# Reshaping a nanobody's interface with an antibiotic biosynthesis monooxygenase

The surface covered by this nanobody ran along a helical stretch of its target, through a loop and onto a strand, mixing greasy side chains with charged ones. The target was an antibiotic biosynthesis monooxygenase from an unclassified Chloroflexota bacterium, or possibly one domain of it. All structures and outcomes described here were computed, and none was verified in the laboratory.

Target sequence: MITLTAKLTAAEGKADAMQAALVKMIAEVQAKEPGVMQYALHSVEGQPGVFFFYEQYADDAAFAAHRTTDHMKAFGAALGDLMDGRMELTRLNYIDGVKR

Starting nanobody: QVKLEESGGGLVQAGGSLRLSCAASERTVINYNMAWFRQAPGAEREFVAVILWRRGRTYYADSVKGRFTISRDNAKVTVYLQMNNLKREDTAVYFCAVLLFPVSNDDEDYVGYWGQGTQVTVSS

The predicted pose of the binder on its target:
Amino acid sequence: MITLTAKLTAAEGKADAMQAALVKMIAEVQAKEPGVMQYALHSVEGQPGVFFFYEQYADDAAFAAHRTTDHMKAFGAALGDLMDGRMELTRLNYIDGVKR
Amino acid sequence: QVKLEESGGGLVQAGGSLRLSCAASERTVINYNMAWFRQAPGAEREFVAVILWRRGRTYYADSVKGRFTISRDNAKVTVYLQMNNLKREDTAVYFCAVLLFPVSNDDEDYVGYWGQGTQVTVSS
């Protein structure tokens, strides 16, 4: 299980357009990538235009596949006009958690 | 199919300068970001610099800040790396890359396309 978070900041005036692009990407992942176990988008309280993903991939192969898809390439191209700065990617090591 | 052609490598004395160039074969590259990575003998490949294509913002590895400058020519779809005050530690094969996402952890995970590399050798 590969677990990471991604923080993305919209460029000035681009928050709505960026949210639409992010939601479109989620739909593609849901439809096409059964190896993506979580792909959860959040806004960040108190930080307009800041978006946060919690992501989980079944294995290294699923994570590698996610980065090579046509919808990933299209999403990357769309972000060029929408995103400010760089995406902050953090890898996490699971220790324990509540199951429901 | 994107091709990246690096040029401008060579042998230079410590304290000298070189300018690397990387021309992209397709204008679709302007929708992404361009970066330089390098690999010294026996080491892992490491991030050097990135330019965000649309906004032109630049980021550098700490080891090259103040000495290296990344820039680009949109009309030629070409990125440059101006390397000043070169040190022996800068000896490496330098690779041009297209990043699908500009990630802050300087990871190769989101590189979509690599060049073949150009050798830079800094002698004392």

Residues are numbered sequentially along each chain, not by an antibody scheme. Every mutation was in the nanobody, and each mutant was built on and compared with the baseline, the best design up to that point.

## CDR2, CDR3 and the target's charged residues

Tyr59Phe/Tyr113Arg had a strongly negative predicted effect, and the mutant found no reliable binding pose. Tyr59 in CDR2 had rested against target Arg86, while Tyr113 in CDR3 had grazed target Lys73. An arginine near that lysine may have been repelled, but the loss of Tyr59's hydroxyl could also have mattered.

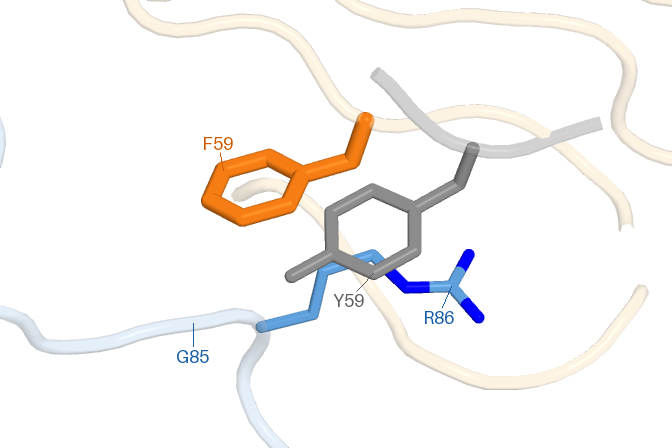
Tyr59Phe beside target Gly85 and Arg86, with the old side chain gray, the new one orange and target residues blue. Each close-up shows one of several predicted models, with close polar atoms joined by dashes; some don't hold up in repeat predictions, and the text doesn't count them.

For Arg55Trp/Asp106Ala, the prediction was sharply negative, again with an uncertain pose. Arg55 in CDR2 had only brushed target Ala11, Asp81 and Met83, whereas Asp106 in CDR3 had formed a salt bridge with target Arg86. Alanine cannot supply that charge, which may explain the result, although the bulky tryptophan was also a suspect.

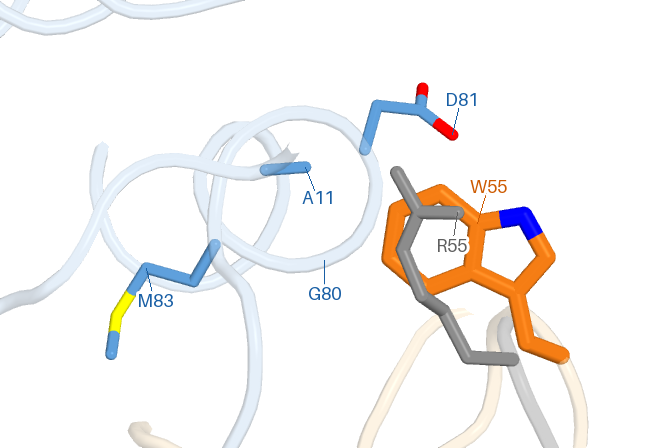
Arg55Trp with target Ala11, Gly80, Asp81 and Met83.

The predicted effect of Tyr110Glu was negative, and the complex could not be modelled with confidence. This CDR3 tyrosine had lain against target Arg67, Met87 and Leu89. Glutamate might seem a natural partner for the arginine, but the largely nonpolar site probably needed the ring's broad surface more than a charge.

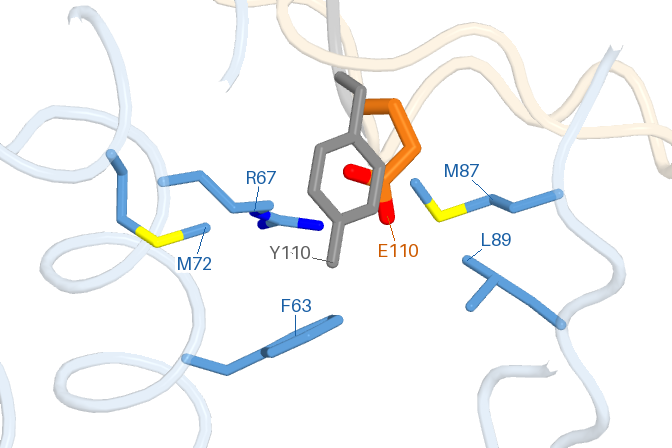
Tyr110Glu among target Phe63, Arg67, Met72, Met87 and Leu89.

Arg54Tyr came out strongly negative in the prediction and left the pose unsettled. In CDR2, Arg54 had covered target Gly80 and Asp81 and formed a salt bridge with the latter. A stiff, neutral ring was presumably a poor replacement for a flexible positive side chain at this acidic helix end.

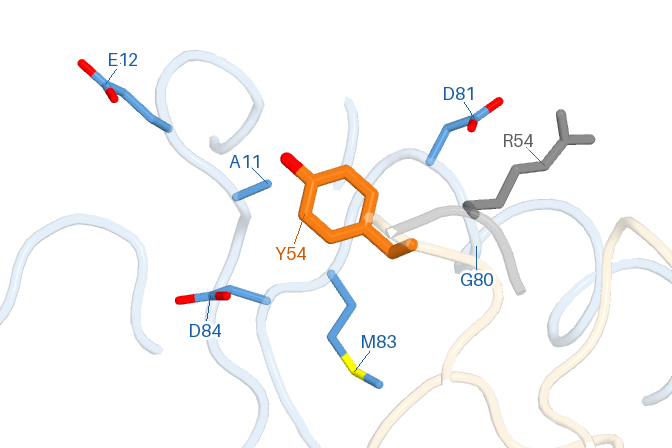
Arg54Tyr overlaid on the baseline pose, near target Gly80, Asp81, Met83 and Asp84.

With Leu100Asp/Asp109Glu, both in CDR3, the predicted effect was heavily negative and no dependable pose emerged. Leu100 had leaned on target Lys73. Asp109 had formed salt bridges with target Arg67 and Arg91, besides packing and a backbone hydrogen bond with Arg67. Glutamate preserved the charge, so stripping the nonpolar surface from position 100 seemed the likelier cause, though the pair could not show it.

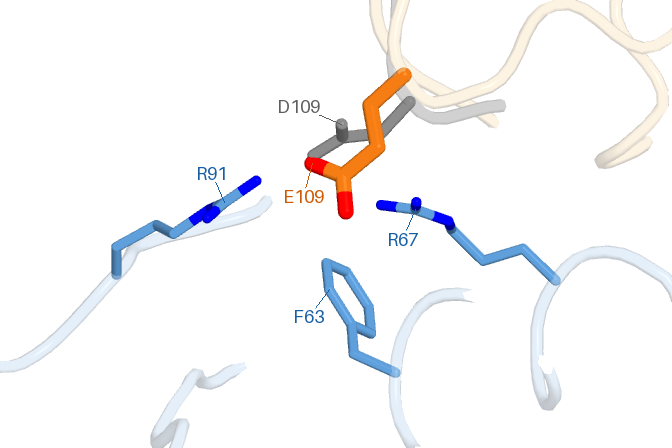
Asp109Glu superimposed on the baseline pose, with target Phe63, Arg67 and Arg91.

Arg55Trp/Tyr110Asp produced a large negative predicted effect, with no trustworthy placement of the nanobody. Aspartate, like glutamate, removed the ring that had covered target Met87 and Leu89. Tryptophan at the lightly engaged position 55 may have added to the cost.

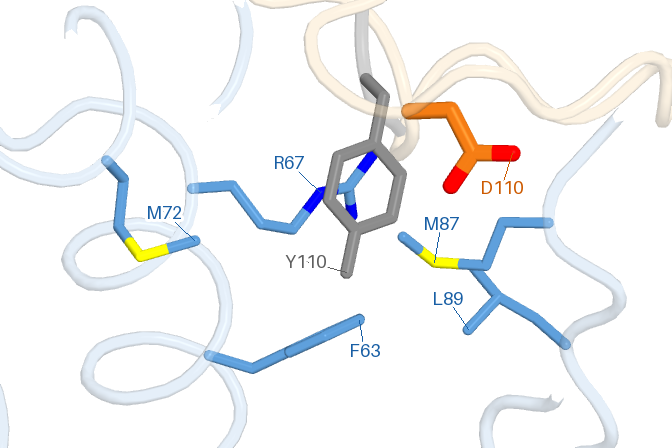
Tyr110Asp with target Phe63, Arg67, Met72, Met87 and Leu89.

The prediction for Tyr59Gln/Asn105Leu was strongly negative, and the pose was doubtful. Glutamine took away the ring lying against target Arg86, and aromatic faces often pair well with arginine. Asn105 in CDR3 had scarcely reached target Leu89, and whether leucine helped or hurt there remained unknown.

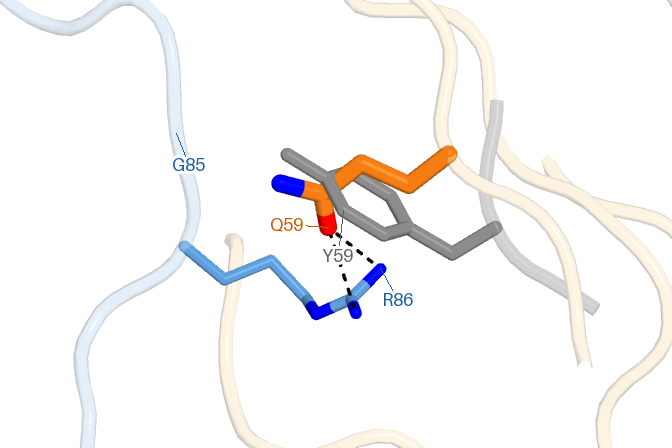
Tyr59Gln next to target Gly85 and Arg86.

## CDR3 between the target's helix and strand

Val103Thr had a positive predicted effect and became the baseline. Valine had touched target Met87 and made a backbone hydrogen bond to target Arg86, while threonine rested on target Leu89 instead. The two side chains share a branched shape, but threonine trades a methyl group for a hydroxyl. A more polar residue may have suited this strand edge, although the contacts alone did not explain the gain.

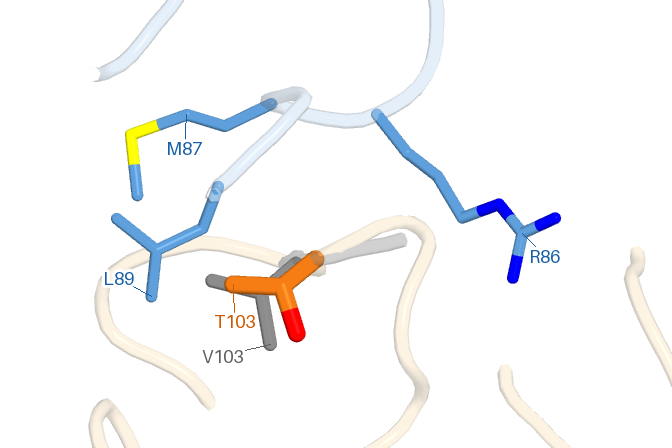
Val103Thr alongside target Arg86, Met87 and Leu89.

Phe101Leu/Gly112Ala gave a strongly positive predicted effect, and both mutations were carried forward. Phe101 had sat among target Met72, Phe75, Gly76, Leu79 and Met87. Leucine kept only Met72, Phe75 and Met87, so a longer reach into this greasy patch was not necessarily better. Elsewhere, nanobody Tyr32 gained packing against target Lys73, and nanobody Ser104 left target Glu88.

Position 112 had no stable contact with the target before or after. Alanine may have stiffened the base of CDR3, or leucine may have fitted more comfortably, but neither could be credited alone.

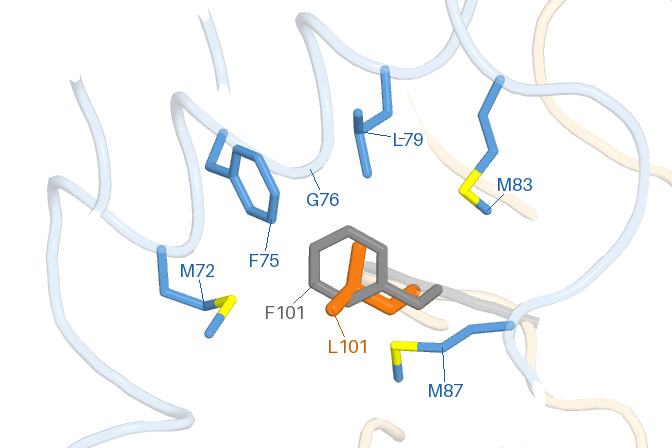
Phe101Leu within target Met72, Phe75, Gly76, Leu79, Met83 and Met87.

For Leu100Ala, the predicted effect was strongly negative. Alanine touched target Met72 in place of Lys73, and other contacts shifted too. Nanobody Asp109 lost target Phe63 and its salt bridge to target Arg91, and nanobody Tyr110 lost target Met72. New contacts from nanobody Trp53 and Arg54 to target Asp81, and from Tyr113 to target Lys73, did not compensate. Together with the earlier aspartate mutant, this suggested that leucine's nonpolar bulk helped seat CDR3.

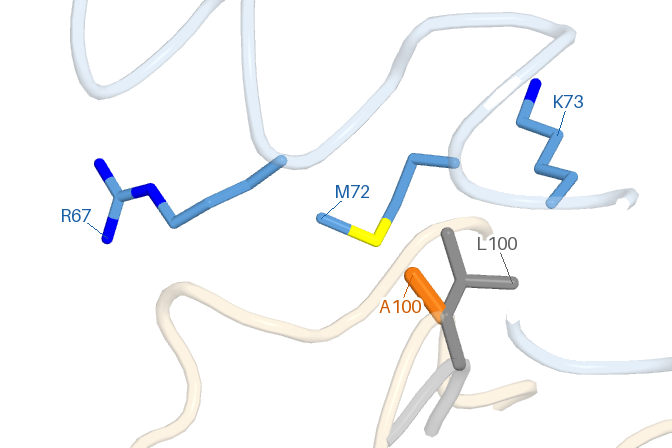
Leu100Ala near target Arg67, Met72 and Lys73.

## Around the target's loop

Arg55Glu/Ser104Ile was predicted to be strongly negative, and its pose was unreliable. Ser104 had touched target Arg86 and shared a backbone hydrogen bond with target Met87, a close approach that isoleucine could have crowded. Glutamate also put a negative charge where Arg55 had skimmed target Asp81.

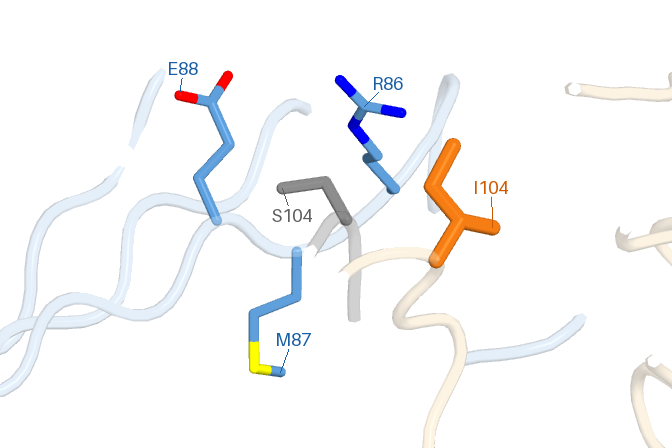
Ser104Ile beside target Arg86, Met87 and Glu88.

A large negative predicted effect followed Arg57His/Ser104Tyr, which also lacked a credible pose. Histidine, shorter and mostly neutral, was unlikely to sustain Arg57's salt bridge from CDR2 to target Asp84. Tyrosine again brought bulk to the backbone pairing at position 104, so either mutation could have been responsible.

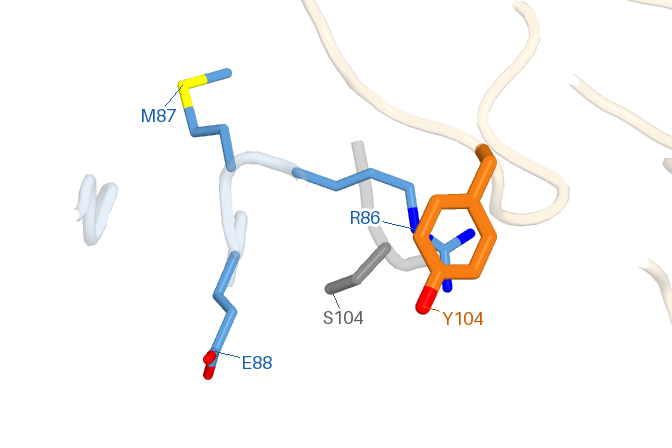
Ser104Tyr laid over the baseline pose, with target Arg86, Met87 and Glu88.

Arg55Thr/Tyr59Phe had a strongly negative predicted effect. Phenylalanine still lay against target Arg86, but threonine gave up Arg55's light contacts around target Asp81. Nanobody Leu101 exchanged target Phe75 for Leu79, Tyr32 lost target Lys73, and Ser104 regained target Glu88. These modest shifts did not clearly account for so large a drop. Arg55's charge or Tyr59's hydroxyl may have mattered more than the contacts implied.

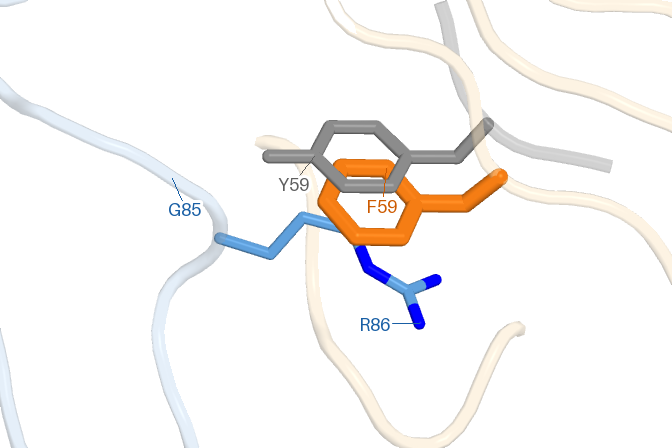
Tyr59Phe with target Gly85 and Arg86.

The predicted effect of Pro102Gln in CDR3 was sharply negative. Glutamine kept proline's backbone hydrogen bond with target Met87 and its contact with target Arg86, but lost target Met83. Nanobody Tyr32, Leu101 and Ser104 also came away from target Gly76, Phe75 and Arg86, respectively, despite added packing along the target's strand. A long, flexible, polar side chain may have been ill suited to this position.

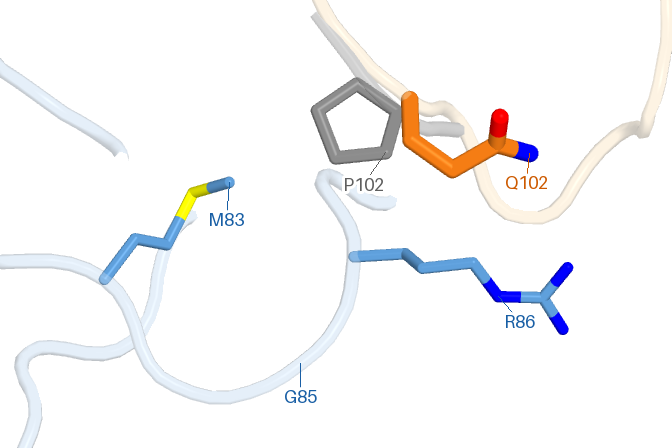
Pro102Gln against target Met83, Gly85 and Arg86.

## The outer edges of the interface

Asn31Arg/Leu52Gly was negative in the prediction. Asn31 in CDR1 had brushed target Gly76 and Ala77, and arginine reached out to form a salt bridge with target Asp81, which also gained hydrogen bonds from nanobody Trp53 and Arg54. However, glycine abandoned Leu52's contact with target Gly85, the bridge from nanobody Arg57 to target Asp84 broke, and Arg54 came near the like charge of target Lys14. The new salt bridge apparently did not offset the looser hold on the target's loop.

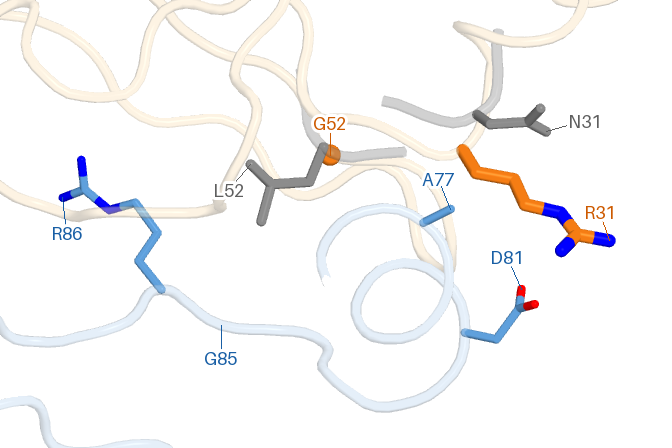
Asn31Arg and Leu52Gly with target Ala77, Asp81, Gly85 and Arg86.

Pro102Val/Asp109Met had a positive predicted effect, and both mutations were kept. Valine retained the contact with target Arg86 and the backbone bond with target Met87. Methionine gave up the salt bridge to target Arg91 but preserved packing on target Phe63 and Arg67 and the backbone bond to Arg67. In CDR2, Leu52 gained target Asp84, while Arg55 settled against target Asp81 and approached target Lys14.

As with glutamine at 102, that position lost target Met83, Leu101 lost target Phe75 and Ser104 lost target Arg86, so those losses alone could not explain the glutamine result. Valine's compact shape may have been a better fit, and methionine may have suited the phenyl ring and arginine stem beside it, but their contributions were not separated.

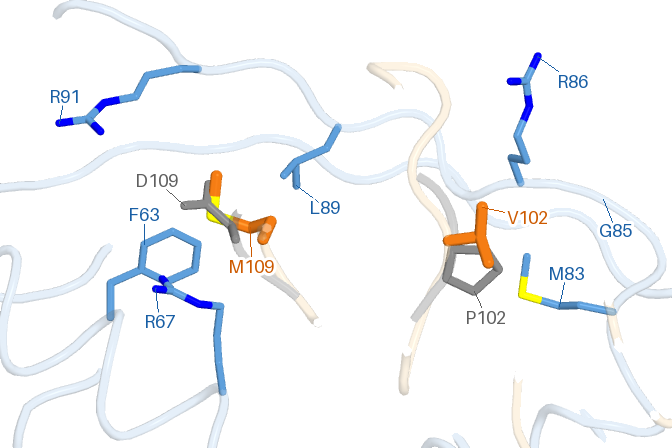
Asp109Met and Pro102Val with target Phe63, Arg67, Met83, Arg86, Leu89 and Arg91.

## What this surface asks of a binder

That last mutant was the best overall, carrying Phe101Leu/Pro102Val/Val103Thr/Asp109Met/Gly112Ala. Its predicted improvement over the start was large, and its interface was modelled with confidence.

Final nanobody: QVKLEESGGGLVQAGGSLRLSCAASERTVINYNMAWFRQAPGAEREFVAVILWRRGRTYYADSVKGRFTISRDNAKVTVYLQMNNLKREDTAVYFCAVLLLVTSNDDEMYVAYWGQGTQVTVSS

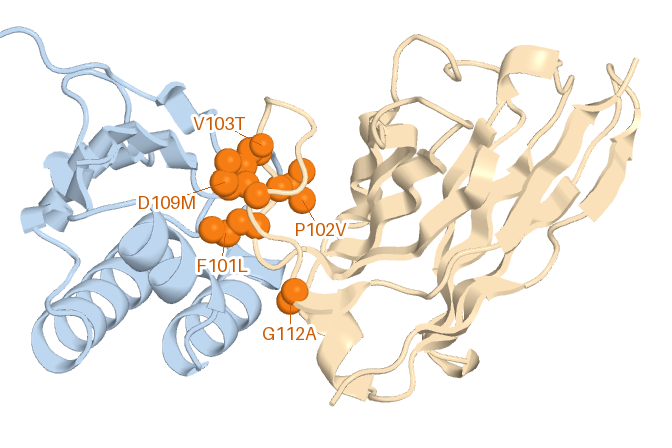
The whole final complex, with the target pale blue, the nanobody pale orange and side chains that differ from the start as orange spheres.

The predictions favored a CDR3 that paired its backbone with target Met87 through positions 102 and 104 and covered the nearby greasy surface. That meant leucine at 100 against target Met72 and Lys73, a tyrosine ring at 110, and threonine at 103 beside target Leu89. Leucine at 101 was favored together with alanine at 112, and valine at 102 together with methionine at 109.

Around this core, they favored keeping nanobody Arg54, Arg55 and Arg57 facing target Asp81 and Asp84, Leu52 on the target's loop, and Tyr59 and Asp106 against target Arg86. Apart from Arg54, these were tested only in paired mutants. Tyr32, never mutated, lay along the target's helix.

The predictions argued against acids at 110, shrinking Leu100, glutamine at 102, tyrosine at 54 and, less certainly, bulk at 104. Extra contacts and new salt bridges did not by themselves make a better predicted binder.